# Changing a nanobody against a bacterial GTP-eEF1A C-terminal domain-containing protein

The starting design is a 113-residue nanobody modelled against a GTP-eEF1A C-terminal domain-containing protein from a Burkholderiaceae bacterium. It sits on a surface of strands and loops, using all three CDRs and some framework.

Target: MNKDSHLKASSELNVNIAWLDREAFNPKKKYILRQGTTETFAKLTVDSKIDLETLEDYKSSEMRMNEIGYATLKMAKPILNDDYTYINKLGALVLIDPITHQTSAALMIKG

Starting nanobody: QVQLVESGGGLVQPGRSLRLSCAASGYSGGFPLMAWYRQAPGKQRELVASITIGDSTYYADSVKGRFTISRDNGKNTVYLQMNSLKPEDTAVYYCNVFKSRYWGQGTQVTVSS

Here is the predicted structure of the unmutated complex.
């Protein structure tokens, strides 16, 4: 039973992403978004990847170890205010695997 | 906003080495991708090397085996060790973070006998 208190909780961030986990991105997982000591569940959608030889974008919904791209996060609750400068000052944004607790990705909010 | 400051360029003889540094500021997290580009007079800026936060690297064919890119994530700094320099390496070298539209002044590298 979810409540109307989280109608805006699908707050959305556009991010640059680097995948660090040996396990590939699983679109059915709700990863844990962490910044400093703040955590929230987040649903990740991969929008595109970057060819590391050309630095050109290409369409893909997959993300594997050492790949870089662009993604969208939809969060269960806001972990940050709307000030992107303040968010970036709170520390690195990372995704954590909810089962293994390994760091799955490093993120940078697109400015 | 992101600010980029390149340093370490100079005039050197062919076969010598230089080490470039780029300090990136205006963002406290780690950059997923940092890269070096270069631009010779009358030419377009070209990618030289890149490195991910996971330490995966890429090098242009013209510099493979001679240049090494590295990073210090604690300082948001990227380095380019340039060995066995050739006259064709003469250019202004620029760093960039994740294909940002913001560029620094660059650092001039001139390789001449």
């Amino acid at each position: 039973m979810n409540k109307d208190s989280h109608l805006k909780a699908s707050s959305e961030l556009n991010v640059n992403i680097a995948w660090l986990d040996r396990e590939a991105f699983n679109p059915k997982k709700k990863y844990i978004l962490r910044q400093g000591t703040t955590e929230t569940f987040a649903k990740l959608t991969v929008d595109s990847k970057i060819d590391l030889e050309t630095l050109e974008d290409y369409k893909s919904s997959e993300m594997r170890m050492n790949e870089i791209g662009y993604a969208t996060l939809k969060m269960a609750k806001p972990i940050l205010n709307d000030d992107y400068t303040y968010i970036n000052k709170l520390g690195a944004l990372v995704l954590i695997d909810p089962i293994t607790h390994q760091t799955s990705a490093a993120l940078m909010i697109k400015g | 906003q992101v600010q980029l400051v390149e340093s370490g360029g100079g005039l050197v003889q062919p076969g010598r080495s230089l080490r470039l540094s780029c300090a990136a500021s205006g963002y406290s997290g780690g950059f997923p991708l940092m890269a070096w580009y270069r631009q010779a007079p009358g030419k377009q800026r070209e990618l030289v090397a890149s490195i991910t936060i996971g330490d995966s690297t890429y090098y242009a064919d013209s510099v493979k085996g001679r240049f090494t890119i590295s990073r210090d994530n604690g300082k948001n700094t990227v380095y380019l060790q340039m060995n066995s320099l050739k006259p064709e390496d003469t250019a202004v070298y620029y760093c960039n973070v994740f294909k940002s539209r913001y560029w620094g002044q660059g650092t001039q590298v001139t390789v001449s006998s």

Residues are numbered sequentially along each chain, without an antibody scheme. All structures are predictions, and every outcome comes from comparing computed interfaces rather than from measurement.

The nanobody's CDR1 lies against target N16, N88, L107 and M108, and CDR2 covers target L52, E53, N66, I68 and A106. In CDR3, F98 rests near target I50 and Y70, while K99 reaches target L55 and D57. Each new design is made from the best design so far and compared with it.

## T to R at position 52, F to I at position 98

This pair brings a large predicted loss. Originally, T52 packs against target L52 and I68, and F98 against target N16, I50, I68, G69 and Y70. The changed nanobody has no reliable pose. A long, charged arginine may suit the hydrophobic spot poorly, but its effect cannot be separated from the isoleucine's.

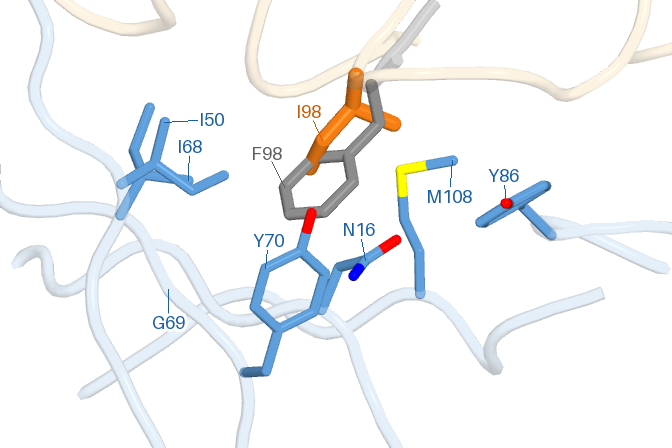
F to I at position 98 near target N16, I50, I68 and Y70, with the old side chain gray, the new one orange and target residues blue. Throughout, dashed lines are the polar contacts of just the one model drawn; the description keeps to bonds found in a majority of the models.

## G to D at position 29, S to G at position 56

These changes are expected to hurt. D29 packs against target A92, which glycine only grazed, but G56 gives up the serine's hydrogen bond to target N66. Elsewhere, Y27 loses its bond to the target L107 backbone, L33 leaves target L55, and F98 leaves target Y70, suggesting a wider shift.

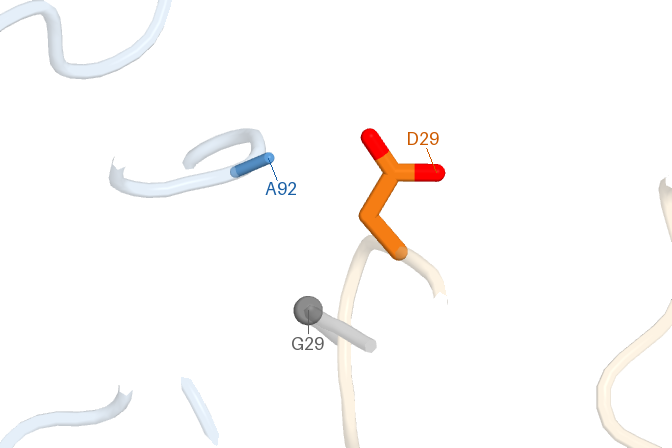
G to D at position 29 beside target A92.

## S to E at position 56, Y to L at position 58

The design ranks lower. Both changes replace CDR2 contacts, S56 with target N66 and Y58 with target L52 and E53. Glutamate may be too long to reproduce the serine's hydrogen bond, though the new placement is too uncertain to tell.

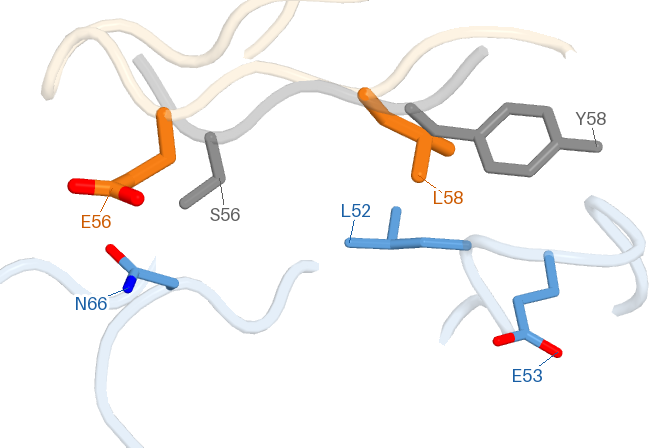
Y to L at position 58 and S to E at position 56, with target L52, E53 and N66.

## P to Y at position 32

Tyrosine here is a predicted loss, attributable to this change alone. The CDR1 proline fits against target N16 and M108, whereas the tyrosine design finds no convincing pose. The broad, rigid ring may not fit that space.

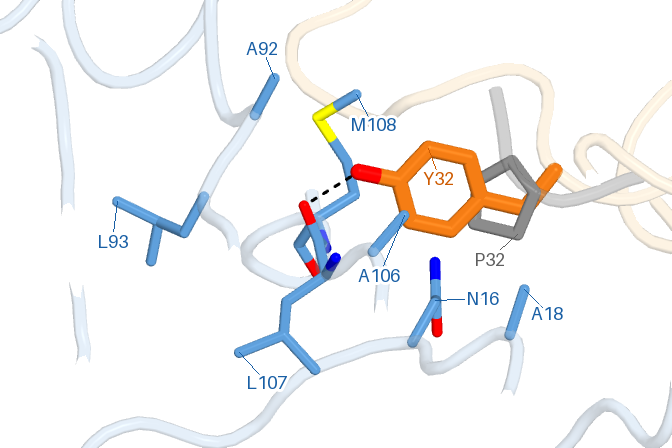
P to Y at position 32 near target N16, A18, A106 and M108.

## G to M at position 54, Y to W at position 58, K to M at position 99

Together these rank far lower, and the pose is unresolved. Methionine cannot replace K99's salt bridge to target D57 or its side-chain hydrogen bonding. The other changes add bulk where G54 skims target L20 and N66 and where Y58 meets target L52 and E53. Any of them could contribute.

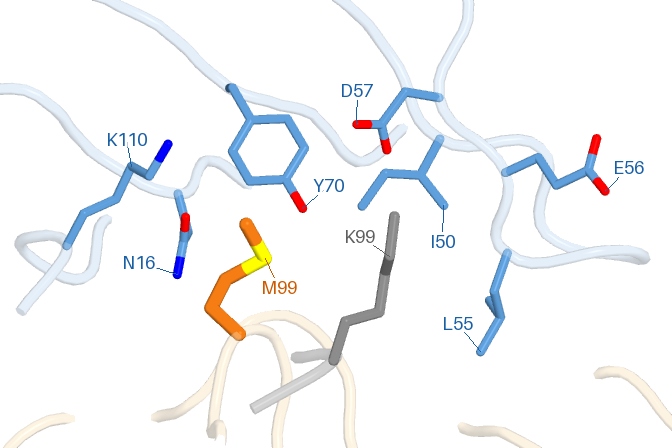
K to M at position 99 near target L55 and D57, with the variant laid onto the earlier design's pose.

## S to D at position 28, G to D at position 54, Y to F at position 58

The predicted loss is large. Negative charges replace S28, which bonds to the target N88 backbone, and G54, near target L20, while position 58 loses its hydroxyl. Burying an aspartate could be costly, but no dependable pose exists to show this.

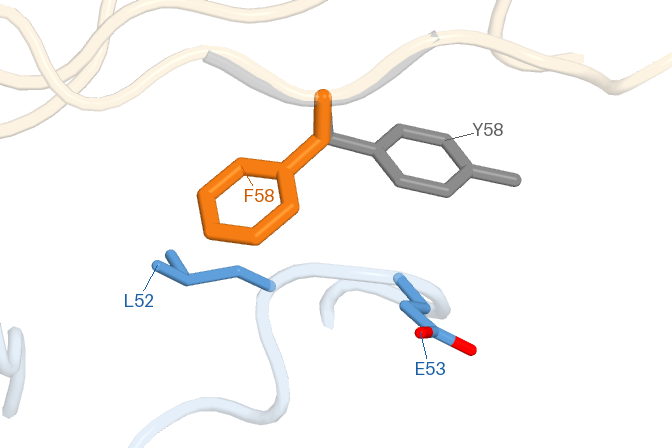
Y to F at position 58 beside target L52 and E53, with the variant laid onto the earlier design's pose.

## S to V at position 50, I to F at position 53

Enlarging these CDR2 residues is expected to hurt badly. Beforehand, S50 just brushes target L52 and I53 packs against target A106. Afterwards the binding position is uncertain, perhaps because the loop has little room for added bulk.

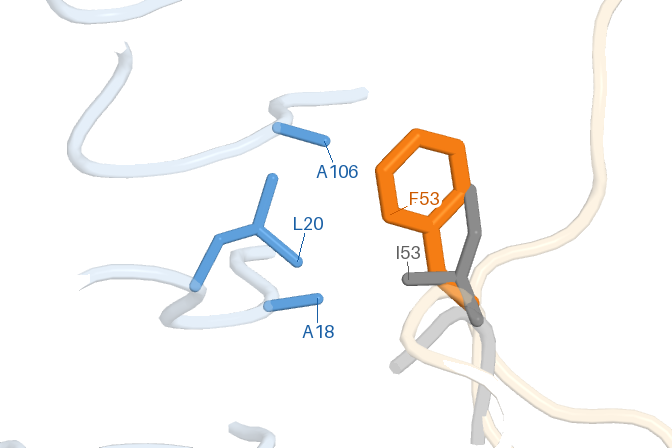
I to F at position 53 near target A18, L20 and A106.

## Y to T at position 27, G to A at position 29, S to G at position 56

This combination ranks lower. It removes the tyrosine touching target L107 and M108, adds a methyl group near target A92, and drops the serine bonded to target N66. With no trustworthy pose, the cause stays open.

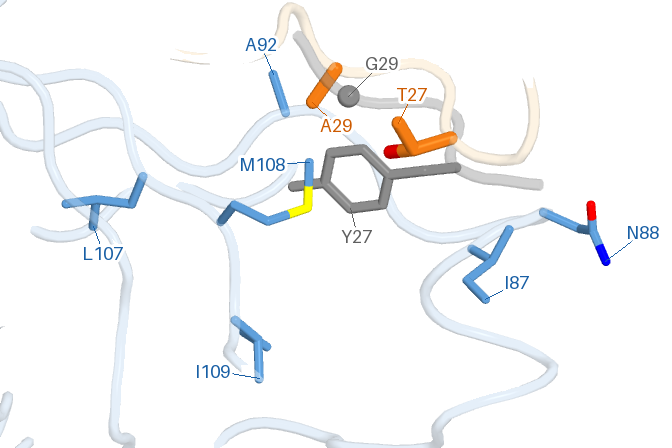
Y to T at position 27 and G to A at position 29, near target N88, A92, L107 and M108.

## Y to F at position 27, F to D at position 98

The ranking is essentially unchanged. F27 gives up target L107 and M108 and only skims target Y86 and N88. D98 trades broad aromatic packing for contact with target N16, including a hydrogen bond, while K99 gains packing against target I50. Either the original contacts matter little or the new ones compensate. The starting design remains the best design so far.

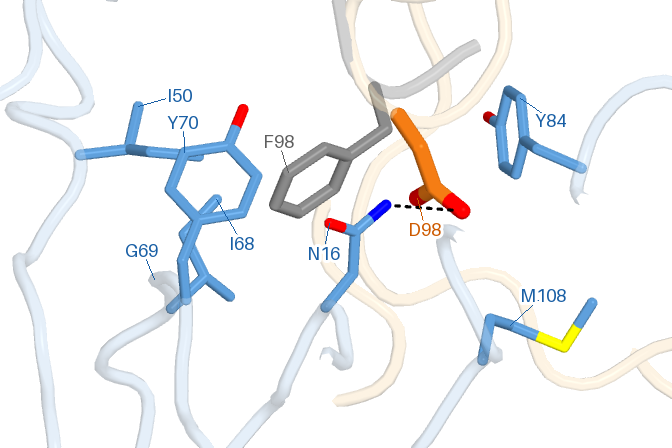
F to D at position 98 near target N16, I50, I68 and Y70.

## D to G at position 55, R to E at position 101

No appreciable effect is predicted, and neither change is kept. These CDR2 and CDR3 positions make no lasting target contact before or after, which probably explains why even a charge reversal is tolerated.

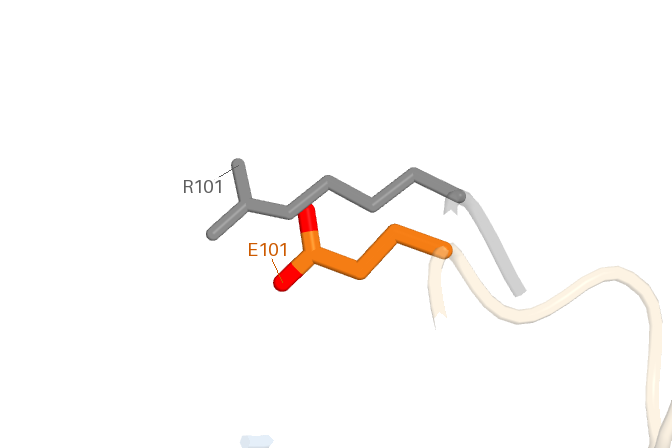
R to E at position 101, with no target residue close enough to draw.

## P to L at position 32, Y to T at position 58

This pair gives a predicted gain and is carried forward. L32 keeps the proline's contacts with target N16 and M108 and extends to target I17, A18 and A106. Its flexible, branched side chain may fit where tyrosine's ring could not. T58 still packs against target L52 and E53 and adds a hydrogen bond to the target L52 backbone. The gain comes despite Y27 losing its bond to target L107.

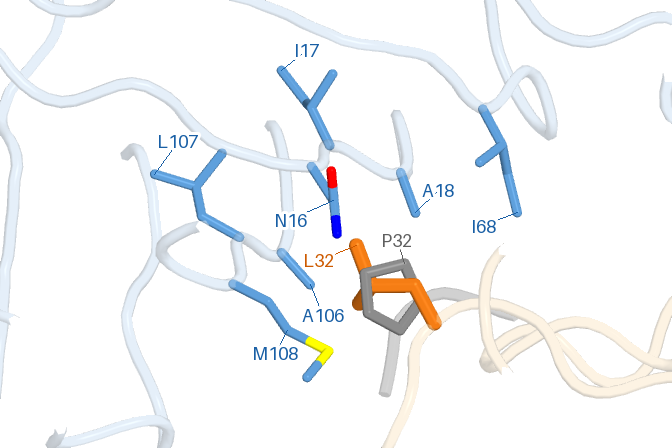
P to L at position 32 among target N16, I17, A18, A106 and M108.

## S to T at position 28, T to Y at position 58

The design ranks level with the best design so far and is not kept. T28 bonds to the backbone of target N88, which serine now only grazes, while Y58 keeps its packing but loses the bond to target L52. These effects may cancel, or L32 may account for most of the preceding gain.

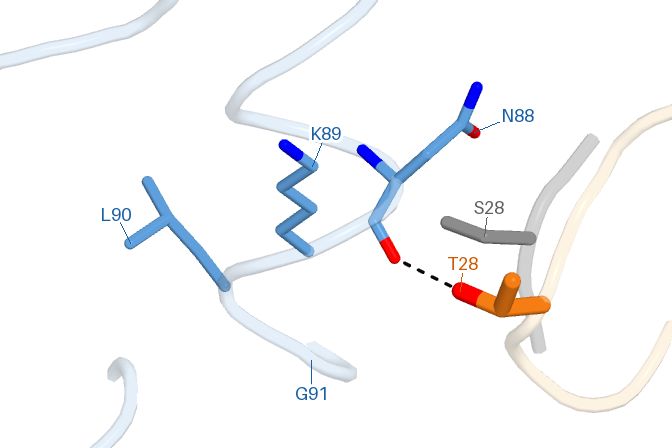
S to T at position 28 beside target N88, K89 and L90.

## F to L at position 98

Leucine is predicted to be neutral, so phenylalanine stays. L98 retains contact with target N16 but lets go of target I50, I68 and Y70. The ring's extensive packing evidently contributes less than its appearance suggests.

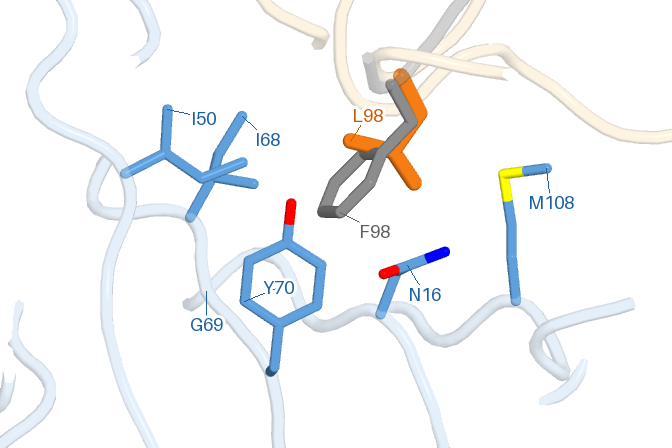
F to L at position 98 near target N16, I50, I68 and Y70.

## Y to F at position 27, G to F at position 29, K to F at position 99

Introducing these phenylalanines causes a large predicted loss and leaves no credible pose. F27 replaces a tyrosine resting on target M108, but appeared earlier in a neutral design. Likelier causes are the bulk replacing G29, which has no steady contact, and the removal of K99's bonds to target L55 and D57.

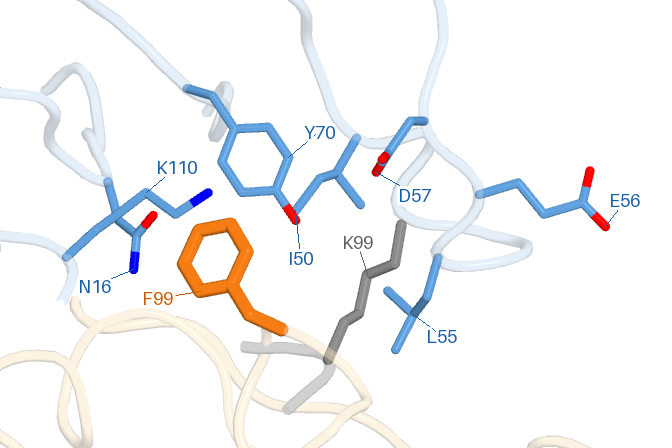
K to F at position 99 near target L55 and D57, with the variant laid onto the earlier design's pose.

## G to S at position 54

Serine is expected to help, and this becomes the best design so far. Glycine makes no consistent contact, whereas S54 hydrogen-bonds to target N66. A small, neutral hydroxyl seems to suit that amide, while the larger methionine and charged aspartate appeared only in lower-ranking combinations.

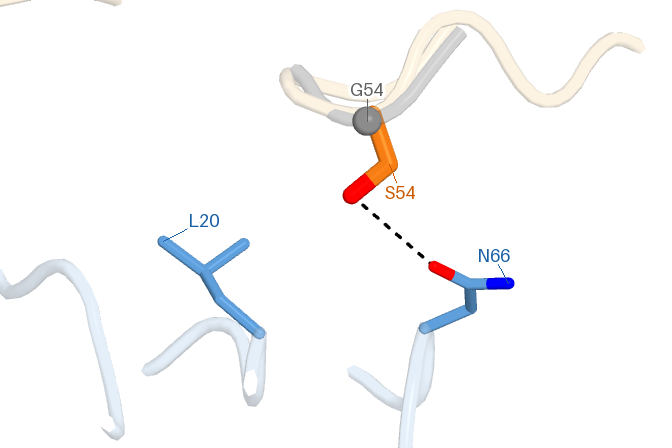
G to S at position 54 beside target L20 and N66.

## G to D at position 26, S to T at position 28, F to N at position 98

The design ranks higher, and all three changes are kept. By now S28 bonds to the backbone of target I87 and L90; T28 instead pairs backbone to backbone with target I87 and bonds to the target K89 backbone. G29 also pairs with target I87, framework V2 packs against it, and Y27 leaves target M108. D26, like the glycine, only grazes target I87, and N98 gives up the ring's packing, merely skimming target N16 and M108. A reseated CDR1 plausibly explains the gain, though no single change can be credited.

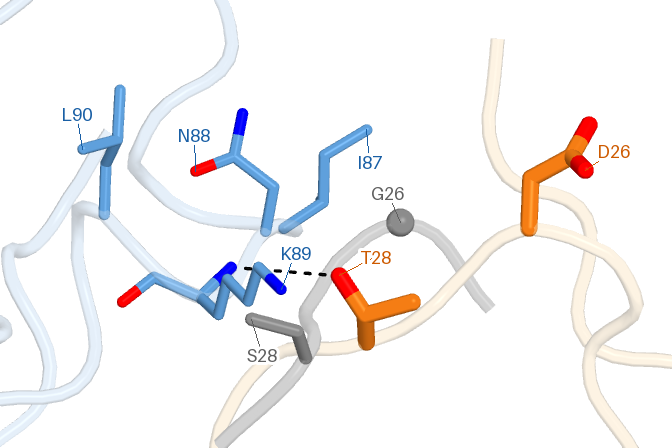
S to T at position 28 and G to D at position 26, beside target I87, N88, K89 and L90.

## The resulting nanobody

This last design is the best overall, ranking far above the start with a confidently predicted interface. It carries D26, T28, L32, S54, T58 and N98.

Final nanobody: QVQLVESGGGLVQPGRSLRLSCAASDYTGGFLLMAWYRQAPGKQRELVASITISDSTTYADSVKGRFTISRDNGKNTVYLQMNSLKPEDTAVYYCNVNKSRYWGQGTQVTVSS

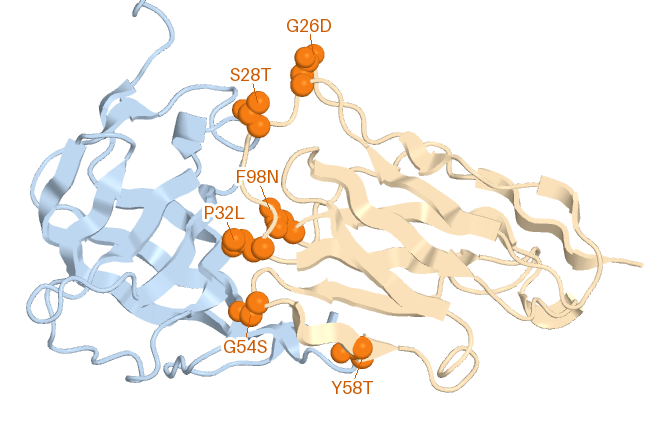
The whole final complex, with the target pale blue, the nanobody pale orange and side chains that differ from the start as orange spheres.

## What this target wants from a binder

The predictions favor aliphatic packing supported by well-placed hydrogen bonds. At nanobody position 32, they favor leucine across target N16, I17, A18 and A106 to M108. L33 and framework L47 cover target L55, and T52 meets target L52 and I68. Small hydroxyl-bearing residues suit position 54, facing target N66, and position 58, facing the target L52 backbone, although tyrosine also serves at 58. T28 and G29 hold CDR1 against the backbone of target I87.

Lysine at 99, with its salt bridge to target D57, appears worth keeping, though it was only replaced alongside other changes. Position 98 needs no aromatic ring, and positions 55 and 101 appear tolerant.

The clearest thing to avoid is tyrosine at 32. With less certainty, since the changes came in groups, the predictions also disfavor enlarging G29, replacing S56, and adding bulk or charge at positions 50 and 52 to 54.